# Mutating a nanobody against an acyl carrier protein

The nanobody covered a mostly helical surface on an acyl carrier protein from Bacteroidota, where a few hydrophobic side chains lay among lysines and acidic residues, beside a loop serine. All structures and binding effects described here were computed, and none was measured.

Target sequence: MSYIETKVKAIMMDKLGVEEHALDRKASFRNDLGVDSLDMIETIMELEKEFSITIPDEAAEKLTTVGSVIDYIVAQKN

Starting nanobody: QVQLVESGGGLVQVGGSLRLSCVVSGSVSFTGSIGWYRQAPGKRREMVADILYGGITFYAGSVKGRFTISRDNAKKTSYLQMNNVKPEDTGVYYCRLFSGDDYWGQGTQVTVSS

Predicted complex (target, then binder):
Amino acid sequence: MSYIETKVKAIMMDKLGVEEHALDRKASFRNDLGVDSLDMIETIMELEKEFSITIPDEAAEKLTTVGSVIDYIVAQKN
Amino acid sequence: QVQLVESGGGLVQVGGSLRLSCVVSGSVSFTGSIGWYRQAPGKRREMVADILYGGITFYAGSVKGRFTISRDNAKKTSYLQMNNVKPEDTGVYYCRLFSGDDYWGQGTQVTVSS
Repeated sequence: MSYIETKVKAIMMDKLGVEEHALDRKASFRNDLGVDSLDMIETIMELEKEFSITIPDEAAEKLTTVGSVIDYIVAQKN
Repeated sequence: QVQLVESGGGLVQVGGSLRLSCVVSGSVSFTGSIGWYRQAPGKRREMVADILYGGITFYAGSVKGRFTISRDNAKKTSYLQMNNVKPEDTGVYYCRLFSGDDYWGQGTQVTVSS
């Protein structure tokens, strides 16, 4: 597990109240994890602060799975 | 320019305590992760403790329960409280800030003696 992936998952566990085993890359926030829009917004804001990035609303709408969030952030740091 | 300055290193007896500080200065946002890494001679640099902007912490298994990392975002400072130190804790301790870019300090020597 990469340095970035480890931190993304830790933030998700803290902000979304989910356990690590539920954070499979294909897990859908809405359908698999039951995450509501407010929790997701707060999680996105924390990720922006942690990685010093901006996630535009258009991009955030496409971040529907755990893996999509990780891949987006990894791409921003390259 | 960005500077990370470690302090508080030195000689400490087995079982003793030591507190390291890392002050970050310059034109950098004190967001992201700040952490402590150590390197003993002939070994690779290893993570000791890391703390995220929101306060989530990580520890190497060898220091968990003995070391405590904290941060003061207003002072742009991280602390590493080292309790019940062991000979294997000897090494150069480096502060790392991962905030947009990756920044490292020059290191401070910690030597654990019996």

Residues are numbered sequentially along each chain, without an antibody numbering scheme. At the start, the binder's CDR2 lay across target Thr6, Lys7, Ala10, Ile11 and Asp14 and reached Lys49 and Glu50. CDR1 hydrogen-bonded to target Lys7, Glu50 and Ser52, while CDR3 met target Tyr3, Phe51, Ser52 and Lys77. Each design was built on the best one so far, called the parent.

## 1. G54P

Our model suggested that G54P severely hindered recognition of the target. Binder Gly54, in CDR2, had only grazed target Glu46, and with proline there the binder could not be placed reliably. Proline restricts the backbone and lacks an amide hydrogen, so the loop may have needed a shape that came more easily to glycine. The parent stayed.

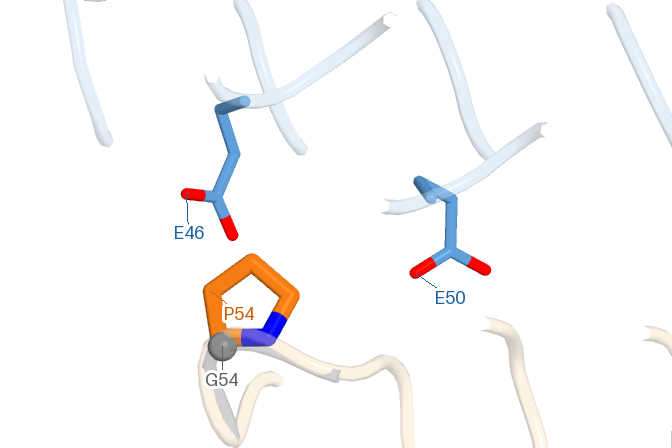
G54P laid onto the parent's pose near target Glu46 and Glu50, with the old side chain gray, the new one orange and target residues blue. In every panel, a dashed line is a polar contact in that particular model; the text counts only contacts that most of the models share.

## 2. Y53K, G54P and F98Y

When the binder took on Y53K, G54P and F98Y, its predicted engagement with the target was badly impaired. In the parent, binder Tyr53 rested against target Lys49 and made a backbone hydrogen bond with target Glu50, while Phe98 in CDR3 lay against target Tyr3 and Phe51. No convincing complex emerged, and the set was discarded. G54P had done similar damage alone, so the other two mutations could not be judged.

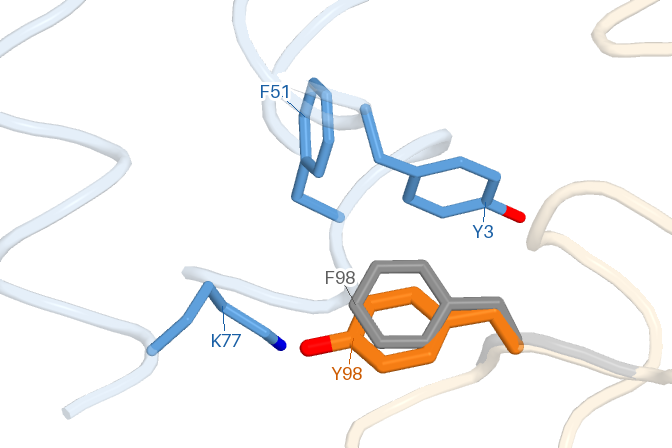
F98Y overlaid on the parent's pose, with target Tyr3, Phe51 and Lys77.

## 3. G54H

The G54H variant was one to drop, predicted to bind far worse. Its position on the target was uncertain, leaving no new contacts to inspect. Two very different replacements had now fared poorly at a glycine that hardly met target Glu46, which suggested a need for backbone freedom or a lack of room.

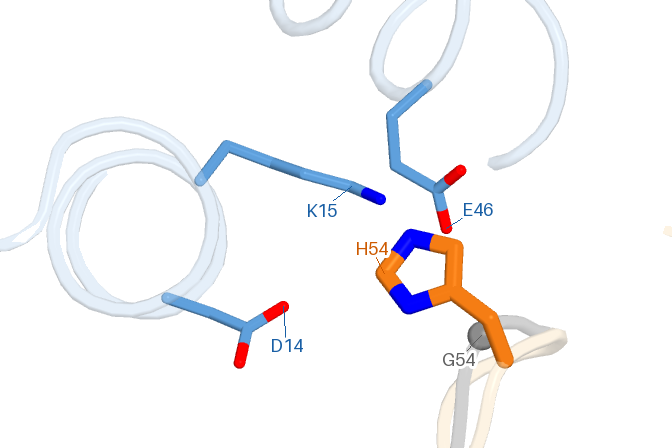
G54H overlaid on the parent's pose, with target Asp14, Lys15 and Glu46.

## 4. S33G

Carrying S33G, the binder was expected to attach much less firmly. Ser33 in CDR1 had hydrogen-bonded to target Lys7 and Glu50, with a backbone bond to that glutamate as well. Glycine removed the hydroxyl, and no dependable binding mode remained. The serine probably tied these oppositely charged target residues to the binder, and it was retained.

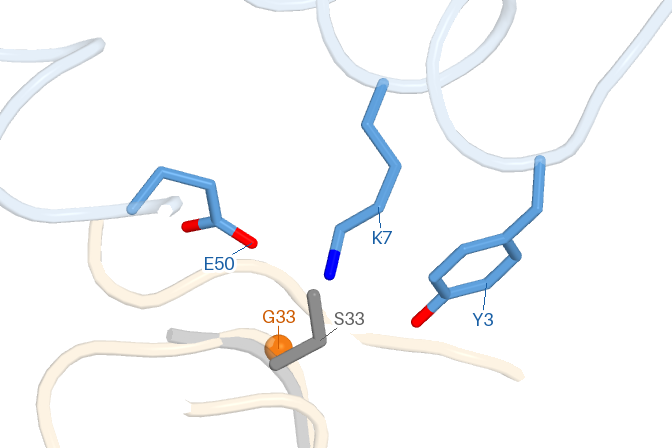
S33G with target Tyr3, Lys7 and Glu50.

## 5. T31Q, S33Y and G100T

Next to the parent, the variant with T31Q, S33Y and G100T was modelled as binding far worse. Binder Thr31 had hydrogen-bonded to target Ser52, binder Ser33 to target Lys7 and Glu50, and binder Gly100 had made backbone bonds with target Ser52 and Lys77. All three grew larger, and the complex became uncertain. Crowding of these polar contacts was plausible, though no single mutation could be blamed. None was kept.

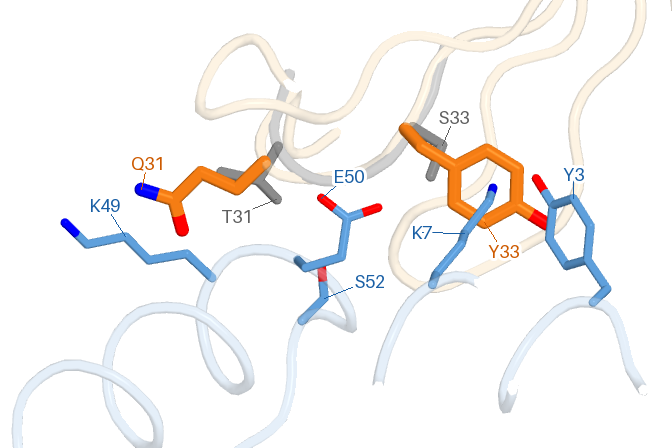
S33Y and T31Q overlaid on the parent's pose, with target Tyr3, Lys7, Lys49, Glu50 and Ser52.

## 6. L52N

Adding L52N made predicted binding much weaker. Leu52 in CDR2 had nestled against target Lys7, Ile11 and Glu50, whereas the asparagine variant found no reliable fit and was dropped. Lysine and glutamate carry their charges on hydrocarbon stems, which can form a greasy surface beside an isoleucine. A short polar amide probably suited that surface poorly.

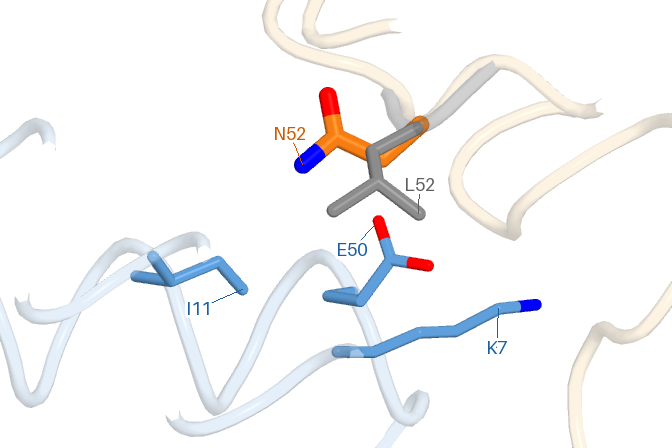
L52N overlaid on the parent's pose, with target Lys7, Ile11 and Glu50.

## 7. Y53L

Our model suggested that Y53L greatly hindered recognition. Binder Tyr53 had leaned on target Lys49, and with leucine the binding geometry was unresolved. The backbone bond with target Glu50 did not in principle require tyrosine, so the likelier loss was the flat ring along the lysine's stem. Tyrosine stayed.

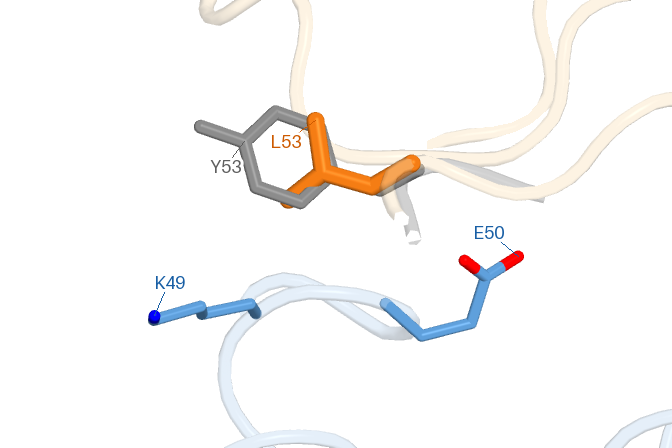
Y53L overlaid on the parent's pose, with target Lys49 and Glu50.

## 8. D50E

When the binder took on D50E, its predicted engagement was enhanced, and this design became the parent. Asp50 in CDR2 had formed a salt bridge with target Lys7. Glutamate, one methylene longer, kept the bridge and also reached target Tyr3, both hydrogen-bonding to it and lying against it. The extra reach probably explained the gain.

Other contacts shifted too. Binder Thr31 now touched target Lys49, and binder Gly32 formed a backbone-to-backbone bond with that lysine. In CDR3, Arg96 left target Tyr3, Phe98 left target Phe51, and Gly100 lost its bond with target Lys77.

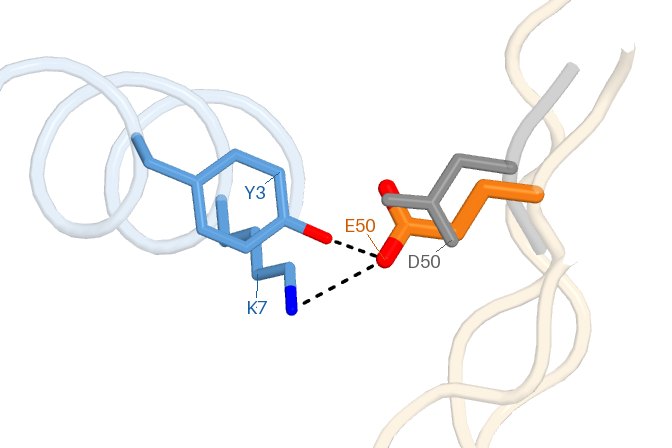
D50E with target Tyr3 and Lys7.

## 9. Y53E

The Y53E variant was a discard, with far worse computed binding. It gave up the ring that had rested on target Lys49 and yielded no trustworthy complex. Glutamate might have paired with that lysine, but target Glu46 and Glu50 were nearby and could have repelled it. As with leucine, losing the aromatic ring was the simplest explanation.

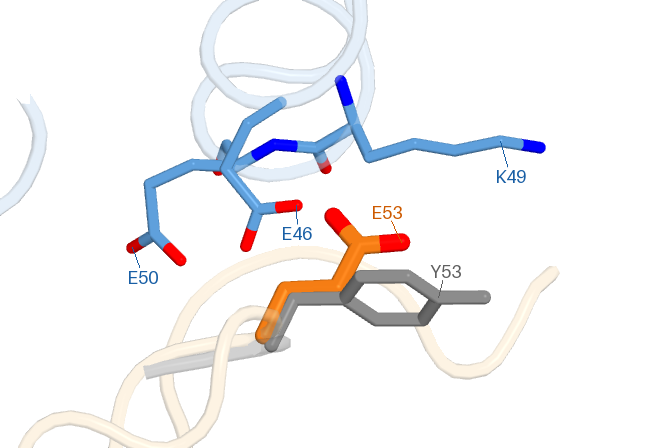
Y53E overlaid on the parent's pose, with target Glu46, Lys49 and Glu50.

## 10. E50R

Carrying E50R, the binder was predicted to attach far less firmly. Binder Glu50 had held target Tyr3 and Lys7, and the arginine variant had no clear placement. Replacing the lysine's salt-bridge partner with a bulky positive group likely turned attraction into repulsion. The glutamate was kept.

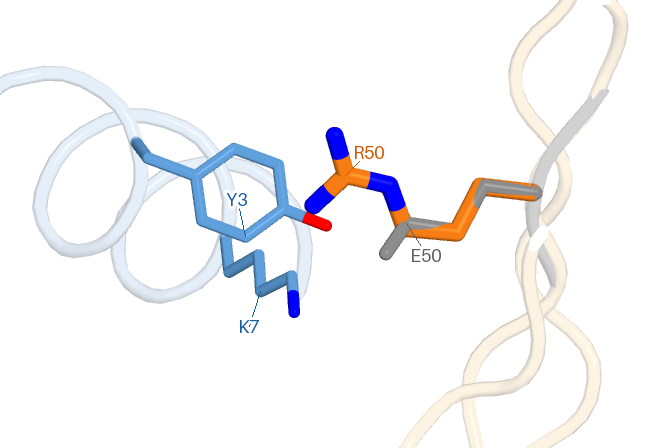
E50R overlaid on the parent's pose, with target Tyr3 and Lys7.

## 11. G100Q

Next to the parent, the G100Q variant bound better in the model and was carried forward. Gly100 in CDR3 had made a backbone bond with target Ser52, whereas glutamine only brushed target Ser52 and Lys77. The benefit may have come through its neighbours in the loop: Arg96 returned to target Tyr3, Phe98 met target Lys77, and Ser99 gained a backbone bond with that lysine. A backbone bond between binder Gly54 and target Glu46 was lost.

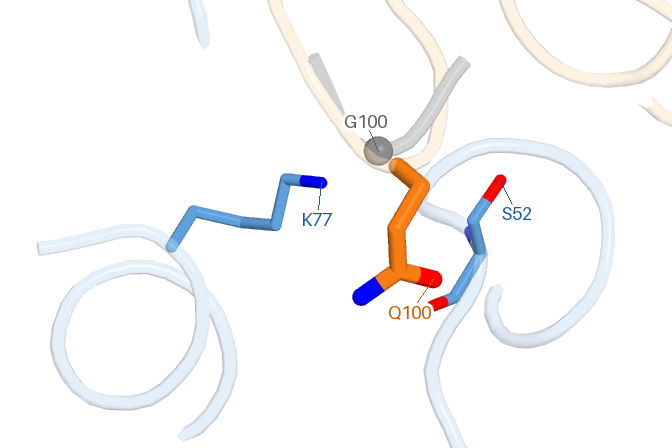
G100Q with target Ser52 and Lys77.

## 12. Q100L

Adding Q100L weakened the expected binding, so glutamine stayed. Leucine made more direct contact than glutamine had, settling against target Gln76 and Lys77, and binder Gly54 regained its bond with target Glu46. However, binder Glu50 and Arg96 lost their packing against target Tyr3, and binder Phe58 left target Ala10. The closer local fit may have come at the expense of the wider interface.

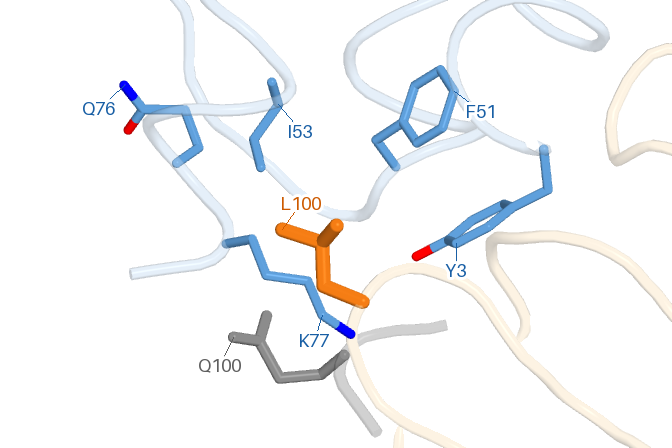
Q100L with the parent laid onto the new pose, showing target Tyr3, Phe51, Ile53, Gln76 and Lys77.

## 13. V28T, L52M and F98L

Our model suggested that V28T, L52M and F98L together enhanced recognition, and all three entered the parent. Position 28 in CDR1 had no lasting target contact before or after. Binder Met52 covered target Lys7, Ile11 and Glu50 as leucine had, perhaps fitting them better with its flexible chain. Binder Phe98 had pressed against target Tyr3 and Lys77, while Leu98 only skimmed Tyr3 and Lys7.

Binder Gly54 regained its bond with target Glu46, binder Glu50 and Arg96 lost packing against target Tyr3, and binder Phe58 left target Ala10. The same shifts had accompanied the setback with Q100L, so they did not by themselves explain either result. No one mutation could be credited.

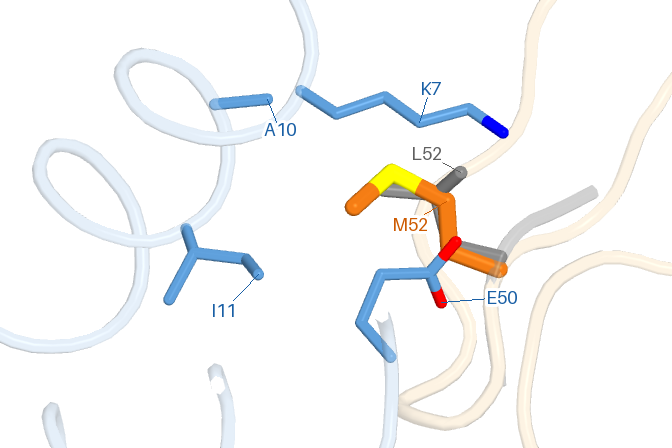
L52M with target Lys7, Ala10, Ile11 and Glu50.

## 14. S33A

When the binder took on S33A, its modelled engagement was severely impaired, and serine stayed. Alanine is close to serine in size but has no hydroxyl to offer target Lys7 and Glu50, and the variant could not be positioned with any certainty. Together with S33G, this suggested that being small was not enough and that the hydrogen bonds mattered.

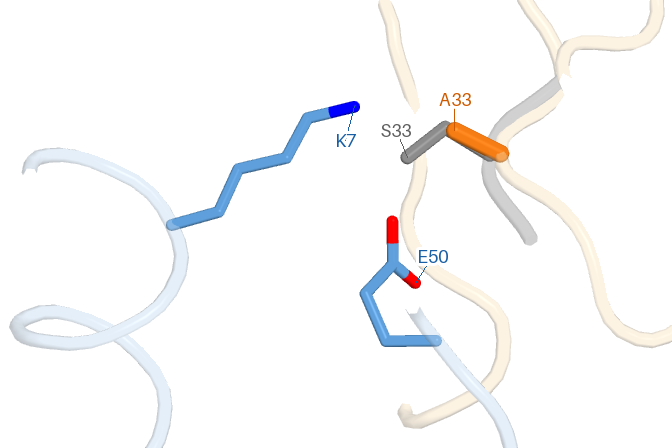
S33A overlaid on the parent's pose, with target Lys7 and Glu50.

## 15. T31V, Y53F and L98I

The variant with T31V, Y53F and L98I was one to drop, predicted to bind worse. Binder Val31 still touched target Lys49 but lost threonine's packing and hydrogen bond with target Ser52. Binder Phe53 preserved tyrosine's contacts with target Lys49 and Glu50. Binder Ile98 stayed marginal, grazing target Tyr3 and Glu50, and the binder's own Glu50 regained packing against target Tyr3. The missing hydrogen bond was a reasonable suspect, although this design did not isolate it.

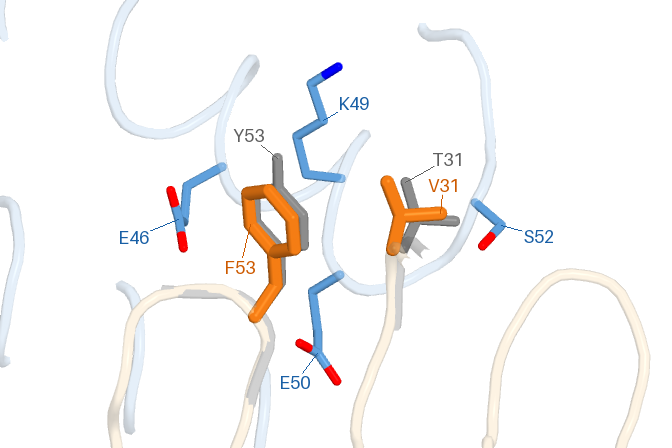
Y53F and T31V with target Glu46, Lys49, Glu50 and Ser52.

## 16. T31V

Carrying T31V alone, the binder was expected to attach much less firmly, and the mutation was rejected. Valine has nearly threonine's shape and kept the packing against target Lys49 and Ser52, but the hydrogen bond to that serine disappeared. This pointed to the hydroxyl as the important feature. The penalty was larger than in the preceding design, so Y53F, L98I or both may have softened it there.

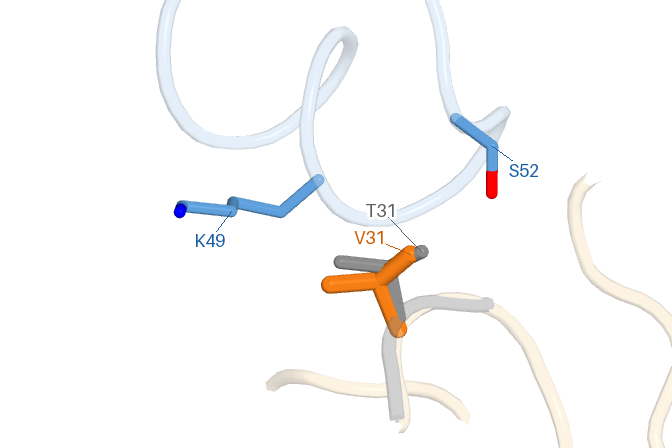
T31V with target Lys49 and Ser52.

## 17. Q100R

Next to the parent, the Q100R variant was computed to bind worse and was not kept. In this parent, binder Gln100 rested against target Ser52, which arginine hardly reached. The looser contact may have contributed, as may the added positive charge in a loop that had earlier met target Lys77.

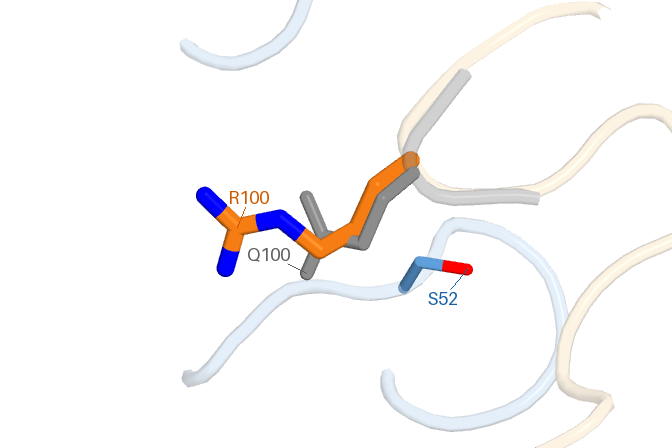
Q100R with target Ser52.

## The best design and what the target wanted

Design 13 was the best overall, carrying V28T, D50E, L52M, F98L and G100Q. It was predicted to bind far better than the starting nanobody, and its interface was modelled with confidence.

Final sequence: QVQLVESGGGLVQVGGSLRLSCVVSGSTSFTGSIGWYRQAPGKRREMVAEIMYGGITFYAGSVKGRFTISRDNAKKTSYLQMNNVKPEDTGVYYCRLLSQDDYWGQGTQVTVSS

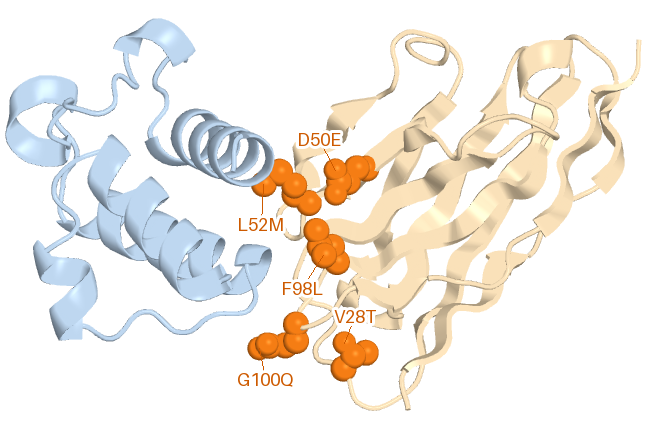
The whole final complex, with the target pale blue, the binder pale orange and side chains that differ from the start as orange spheres.

The predictions favored a precise polar network. At binder position 50 they preferred glutamate, which paired with target Lys7 and was long enough to hydrogen-bond to target Tyr3. In CDR1 they favored small hydroxyl side chains, with Ser33 bonding to target Lys7 and Glu50, and Thr31 to target Ser52. Binder Gly32 and Gly54 added backbone bonds with target Lys49 and Glu46, respectively.

Around that network, the models favored a hydrophobic residue such as methionine or leucine at binder position 52, and an aromatic ring at 53 against target Lys49. Binder Ile56 covered target Ala10, Ile11 and Asp14, binder Phe58 met target Thr6, and binder Ser99 bonded to target Ser52, though none of the three was varied. At binder position 100, neutral, polar glutamine did better than glycine, leucine or arginine.

The changes to avoid, by these predictions, were removing the hydroxyl at binder position 31 or 33, reversing the charge at 50, putting a short polar residue at 52, giving up the ring at 53, and replacing Gly54 with something rigid or bulky.